# Tuning a minibinder against an ECF sigma factor

A tryptophan marks this binding site, touching both helices of a 63-residue minibinder. It belongs to the target, an ECF-subfamily sigma-24 subunit of RNA polymerase from Oscillospiraceae. Every structure and binding outcome here is computed, and none is measured.

Target sequence: MEDQQIIEMYLQRNENAVVHTERKYTKYCRTIAKHILHIPEDADEAINETWLAAWNSIPPHIPECLQTFLGKLTRNISLKRVRSDKAIKRGADEVRVIYDEVAEWLRSDQNVEQQVSEQALAEEIEHFLENISDTERNLFVRRYWYMQSISEIAENHGFSESKVKSMLFRTRKKLYAKLKKENYL

Starting binder: MSKKALRLIIKNIVKFFKAALNLLKSGDKSEEAFEAVYRQRMKDRAETLEEMEKEEEEEEEEE

Predicted structure:
Amino acid sequence: MEDQQIIEMYLQRNENAVVHTERKYTKYCRTIAKHILHIPEDADEAINETWLAAWNSIPPHIPECLQTFLGKLTRNISLKRVRSDKAIKRGADEVRVIYDEVAEWLRSDQNVEQQVSEQALAEEIEHFLENISDTERNLFVRRYWYMQSISEIAENHGFSESKVKSMLFRTRKKLYAKLKKENYL
Amino acid sequence: MSKKALRLIIKNIVKFFKAALNLLKSGDKSEEAFEAVYRQRMKDRAETLEEMEKEEEEEEEEE
């Protein structure tokens, strides 16, 4: 269904506008929410809140681009949820787990200094990630970008937690060796 | 995932690793320290997402 038809349904107060919005834009909005919120249940709640916000906003707002409008709603809702005390505590717990995981890796470097720009380091990591398998790259991004737990990653890939831990460890070890060889660590 | 999107994600991951290294050097393992890292992490991810969305729009317009 075209976006203009969907917007007309909102203006006519036809509740099927929400059904068509959900069908067309759930994947897009979920991607946005998951980039901001690290728990799948929180992301699903954020996109459900997005549907209600669109219903209450159109009218009087008439978006020129429905997709961009929904993206902005989802982002703002997701950011607001991140600031809740409950979300902060859960997120801090996962940051601690990831910190402990990488601290052992980072501790082996005796003289990590601010000699290398963040830009140069990011370019080396980018090159590294482009040259590993899609599976290895996906696990790395899920762990360190999305801050997903080992159990969530395992569930998403159909792996055991032991396999996920092993693959992440090997990937970190390869990255560390590459960065050390090239004098970034 | 596009090459540009991956680059933006990696820049964010680097910031997180540097924040973790700073915590390691300071020895600060307080709940408040981890909460601060999380808050900054989520703010940075939101900004990165906005940049990725803009680039997707530009790519669509160039077609």

Each mutant is built on the template, the best binder so far.

1. Problem: How does I10N+F34Y+M42I fare? Solution: Predicted binding is weaker, so the template stays. In the binder's first helix, Ile10 lies against target Ala122, Ile125, Glu126 and Leu129, whereas Asn10 keeps only Glu126. The other two positions retain their partners. A polar amide on a largely hydrophobic patch is the likely cost, though it is not tested alone.

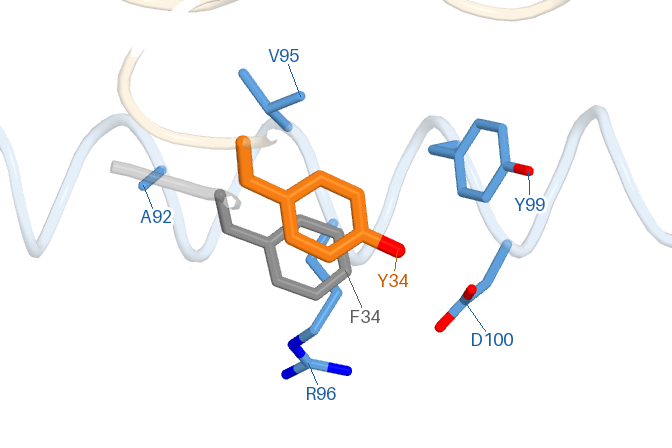
F34Y near target Val95, Arg96 and Tyr99, with the old side chain gray, the new one orange and target residues blue. These views use one predicted model apiece and draw its polar contacts as dashes; the text follows the consensus of the predictions, so the two can differ.

2. Problem: What does Y38T do in the second helix? Solution: Predicted binding is about the same, and the mutation is dropped. Tyrosine covers target Ile88, Gly91 and Val95, while the smaller threonine meets Ala92 and Val95. The large ring appears dispensable.

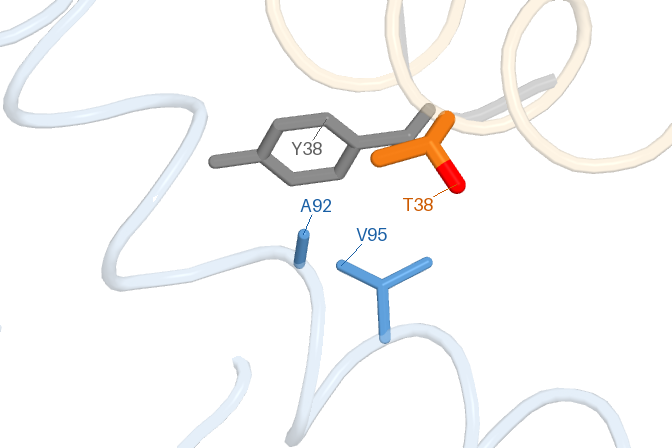
Y38T near target Ala92 and Val95, with the old binder laid onto the new pose.

3. Problem: Does E57L, late in the second helix, matter? Solution: The prediction hardly moves, and the template stays. Glutamate has no lasting contact and leucine only grazes target Gln67, so this position seems peripheral.

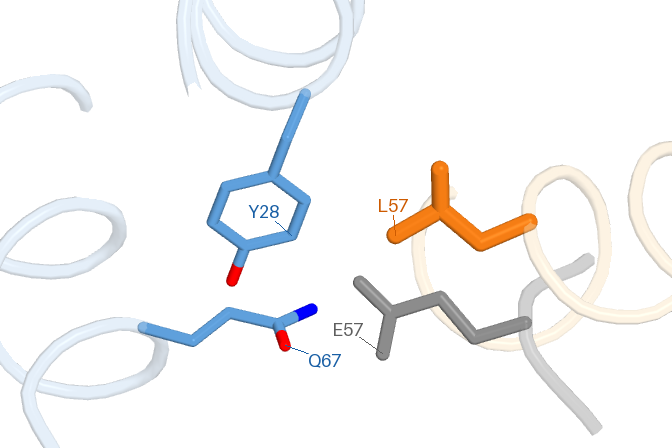
E57L near target Tyr28 and Gln67, with the old binder laid onto the new pose.

4. Problem: What follows from I13F in the first helix? Solution: It is predicted to weaken binding and is discarded. Binder Ile13 nestles among target Phe140, Tyr144 and Trp145. The mutant cannot be placed reliably, so its contacts are unknown, but a rigid ring may be too bulky for this aromatic pocket.

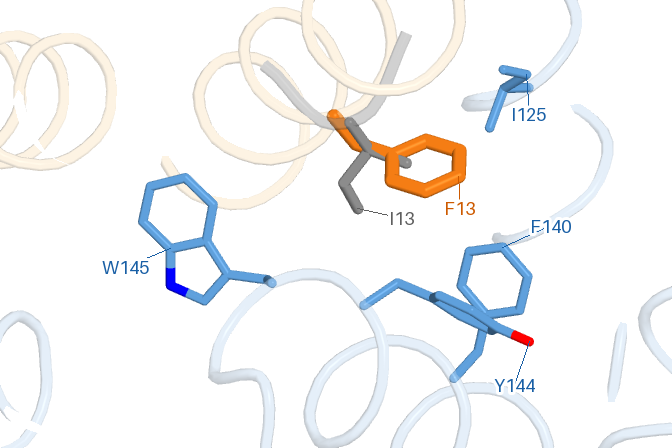
I13F near target Ile125, Phe140, Tyr144 and Trp145.

5. Problem: What about F16Y+E35D, one mutation in each helix? Solution: The mutant is predicted to bind far worse and is set aside. In the template, Phe16 rests on target Val95 and Ile98, and binder Glu35 on target Ala92. The mutant yields no trustworthy pose. Burying a hydroxyl among hydrophobic side chains could be costly, but the shorter acid may also contribute.

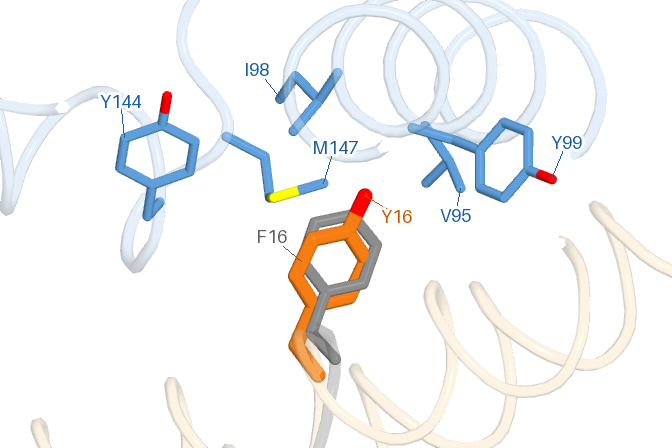
F16Y near target Val95, Ile98 and Met147.

6. Problem: How does Y38H compare with the template? Solution: Predicted binding is stronger, and this becomes the template. Histidine keeps the contact with target Val95, adds Ala92 and hydrogen-bonds to the backbone of Ile88. Neither tyrosine nor threonine makes that bond, so a compact ring that both packs and bonds probably explains the gain.

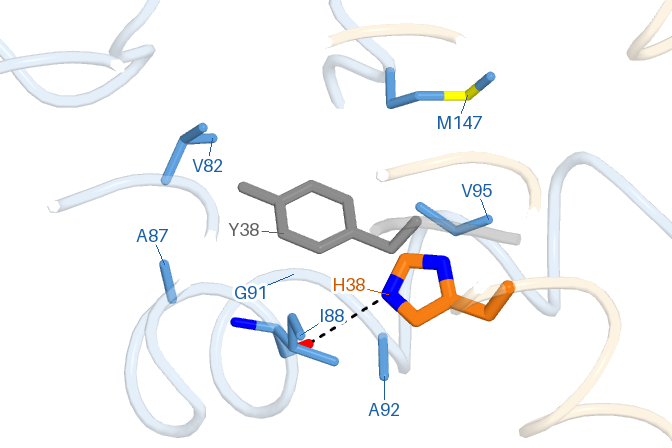
Y38H near target Ile88, Ala92 and Val95.

7. Problem: What does K3E+V14K do in the first helix? Solution: It is expected to hurt greatly and is not kept. Binder Val14 sits against target Glu118, Leu121 and Ala122. Lysine keeps Ala122, shifts to Ile125 and forms a salt bridge with Glu126, which may not repay putting a charge on a hydrophobic surface. K3E removes a faint contact with target Glu130 and could add repulsion.

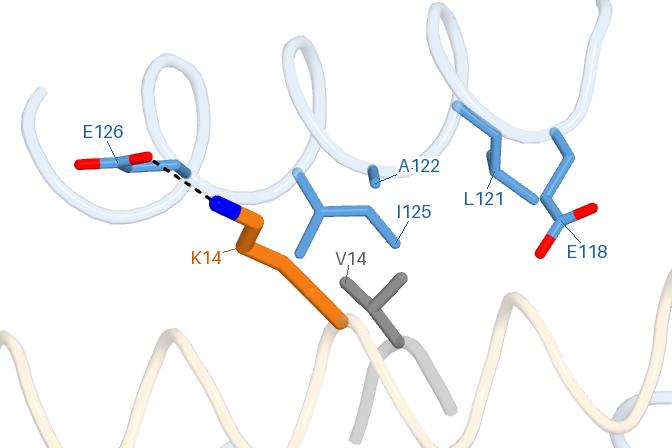
V14K near target Leu121, Ala122, Ile125 and Glu126.

8. Problem: How does R7K+L24E+R41H fare? Solution: It is expected to be a stronger binder, and all three mutations carry forward. Binder Lys7 still touches target Glu126 but loses arginine's salt bridge. Binder Glu24 turns leucine's packing against target Arg107 into a salt bridge. In the second helix, His41 keeps target Met147 and adds packing and a backbone hydrogen bond with Trp145. Either new polar link could account for the gain.

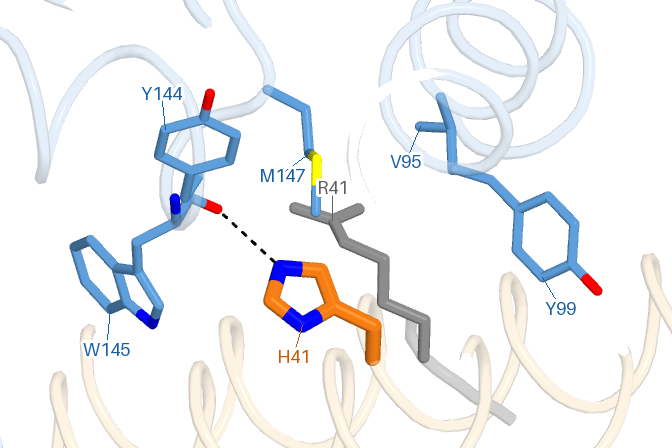
R41H near target Tyr144, Trp145 and Met147.

9. Problem: Does N12D, in the first helix, change anything? Solution: Predicted binding holds level, so the template keeps Asn12. Both residues lie against target Trp145 and hydrogen-bond to it, suggesting that their shared shape matters more than charge.

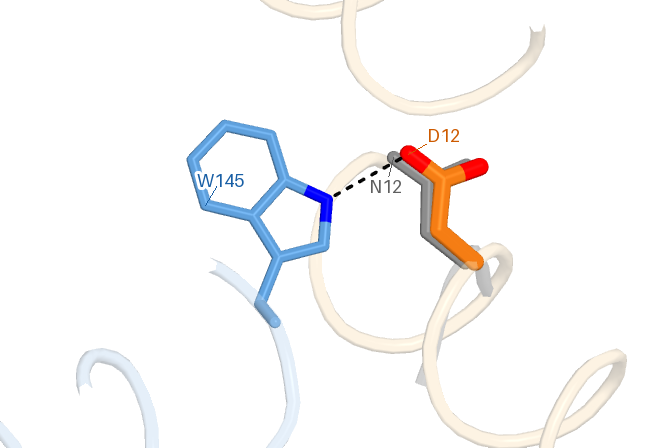
N12D beside target Trp145.

10. Problem: What comes of I10V+A20L, both in the first helix? Solution: The pair is predicted to strengthen binding and joins the template. Binder Val10 keeps target Ala122, Ile125 and Glu126 but gives up Leu129, which binder Leu6 now reaches. Binder Leu20, like alanine, touches target Tyr99. The helix may settle better around valine, or leucine may cover more of the ring; the two are not separated.

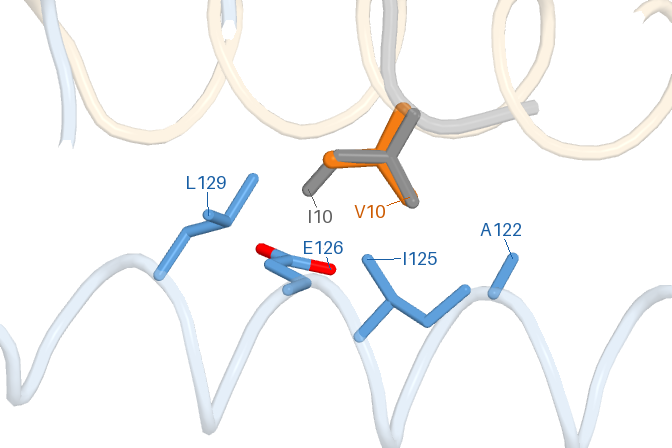
I10V near target Ala122, Ile125, Glu126 and Leu129.

11. Problem: What is the effect of N12W+E24Q+H38S? Solution: Predicted binding is much weaker, and the template stands. Binder Trp12 still touches target Trp145 but loses the hydrogen bond. Neutral Gln24 forfeits the salt bridge to target Arg107. Binder Ser38 bonds to the backbone of target Ile88 and Ala92 but no longer reaches Val95. Any of these losses might outweigh the added hydrogen bonds.

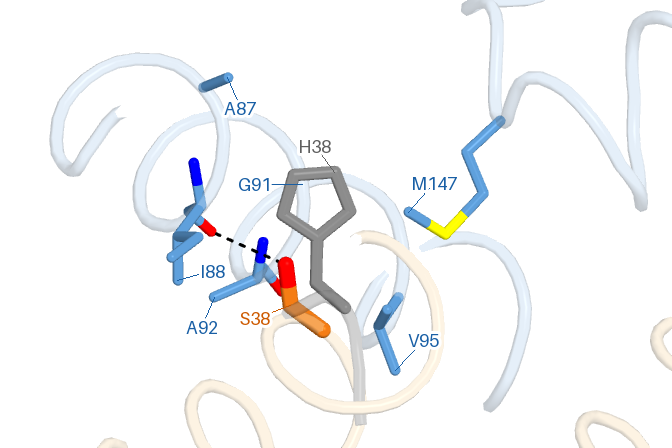
H38S near target Ile88, Ala92 and Val95.

12. Problem: How does F16Y+L20P+R45Q turn out? Solution: This mutant is predicted to bind far worse and is dropped. Binder Tyr16 loses target Ile98, and Gln45, in the binder's second helix, loses arginine's hold on target Tyr146. Binder Pro20 still touches target Tyr99, but proline lacks the backbone hydrogen a helix needs and may distort the first helix. All three are plausible causes.

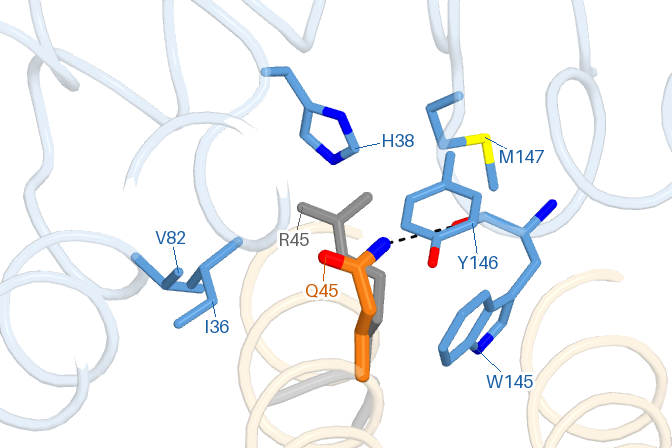
R45Q near target His38, Trp145 and Tyr146.

13. Problem: What about I9V+E24H+K29L? Solution: Little change in binding is predicted, and none is kept. Binder Val9 retains target Val141 and Trp145. Binder His24 loses the salt bridge to target Arg107 but keeps the hydrogen bond to Tyr99 and adds Leu106. In the binder's loop, Leu29 stays on target Tyr99 and bonds through its backbone to Arg96. Gains and losses may cancel.

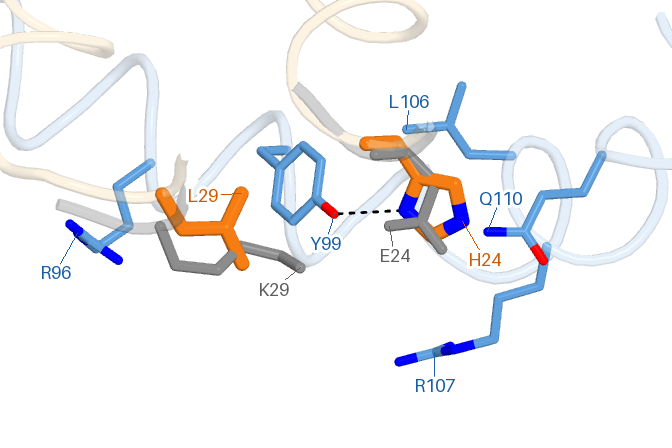
E24H+K29L near target Arg96, Tyr99, Leu106 and Arg107.

14. Problem: What does E24D+R45P do? Solution: It is predicted to weaken binding sharply, so the template remains. Binder Asp24 preserves glutamate's links to target Tyr99 and Arg107. Binder Arg45 hydrogen-bonds to target His38 and the backbone of Trp145 and Tyr146, whereas proline merely brushes His35 and Trp145. Those lost bonds, with possible helix strain, make proline the likelier cause.

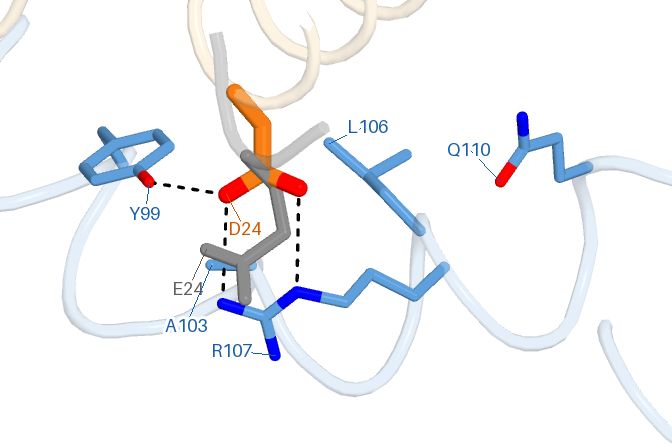
E24D near target Tyr99 and Arg107.

15. Problem: How does N12D+K18R compare? Solution: Predicted binding is essentially unchanged, as is the template. Binder Asp12 again keeps the bond to target Trp145. At position 18 in the first helix, arginine reproduces lysine's salt bridge with target Glu118, so either positive side chain seems to serve.

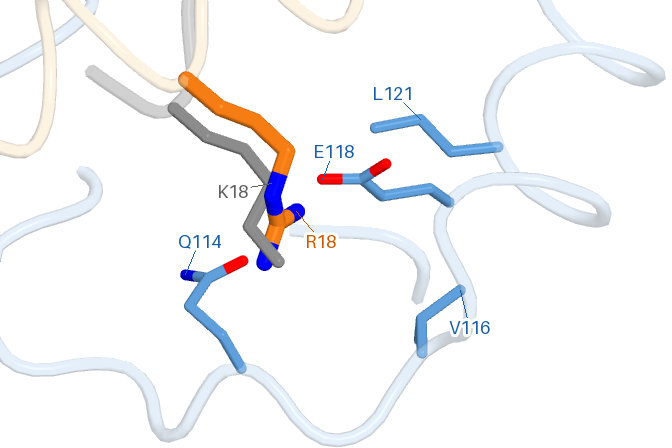
K18R near target Glu118 and Leu121.

16. Problem: What follows from F16V+M42G+R45D? Solution: The mutant is expected to be a much weaker binder and is discarded. Binder Val16 keeps target Met147 but loses Val95 and Ile98. Binder Gly42, lacking a side chain, loses target Val82. Binder Asp45 pairs with target Arg83 and bonds to Trp145 but lets go of His38 and Tyr146. The pose shifts, and the binder's own His38 leaves target Ile88. The new salt bridge apparently cannot offset so much lost packing.

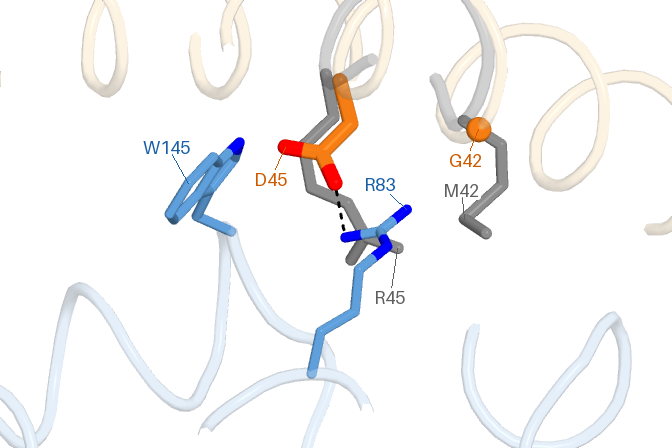
R45D+M42G near target Arg83 and Trp145, with the old binder laid onto the new pose.

The best design is mutant 10, which carries R7K+I10V+A20L+L24E+Y38H+R41H and is predicted to bind far better than the start, with a confidently modelled interface.

Final binder: MSKKALKLIVKNIVKFFKALLNLEKSGDKSEEAFEAVHRQHMKDRAETLEEMEKEEEEEEEEE

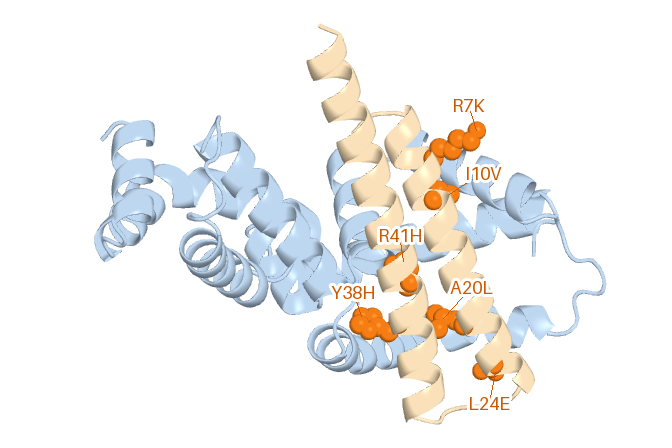
The final complex, with the target pale blue, the binder pale orange and side chains that differ from the start as orange spheres.

The predictions favor a hydrophobic face on the binder's first helix: modest aliphatic side chains at 10 and 14 against the target helix around Ala122, isoleucine at 13 beside target Phe140, Tyr144 and Trp145, phenylalanines at 16 and 17, and leucine at 20 on target Tyr99. Polar residues border this face, with asparagine or aspartate at 12 for target Trp145, a positive charge at 18 for target Glu118, and glutamate or histidine at 24 for target Tyr99 and Arg107.

On the second helix, they favor side chains that pack while bonding to the target's backbone: histidine at 38 for target Ile88, and histidine at 41 and arginine at 45 around target Trp145. They disfavor phenylalanine at 13. Judging from combined mutations, they also argue against polar or charged residues at 10 and 14, replacing binder Phe16 or Arg45, and proline within either helix.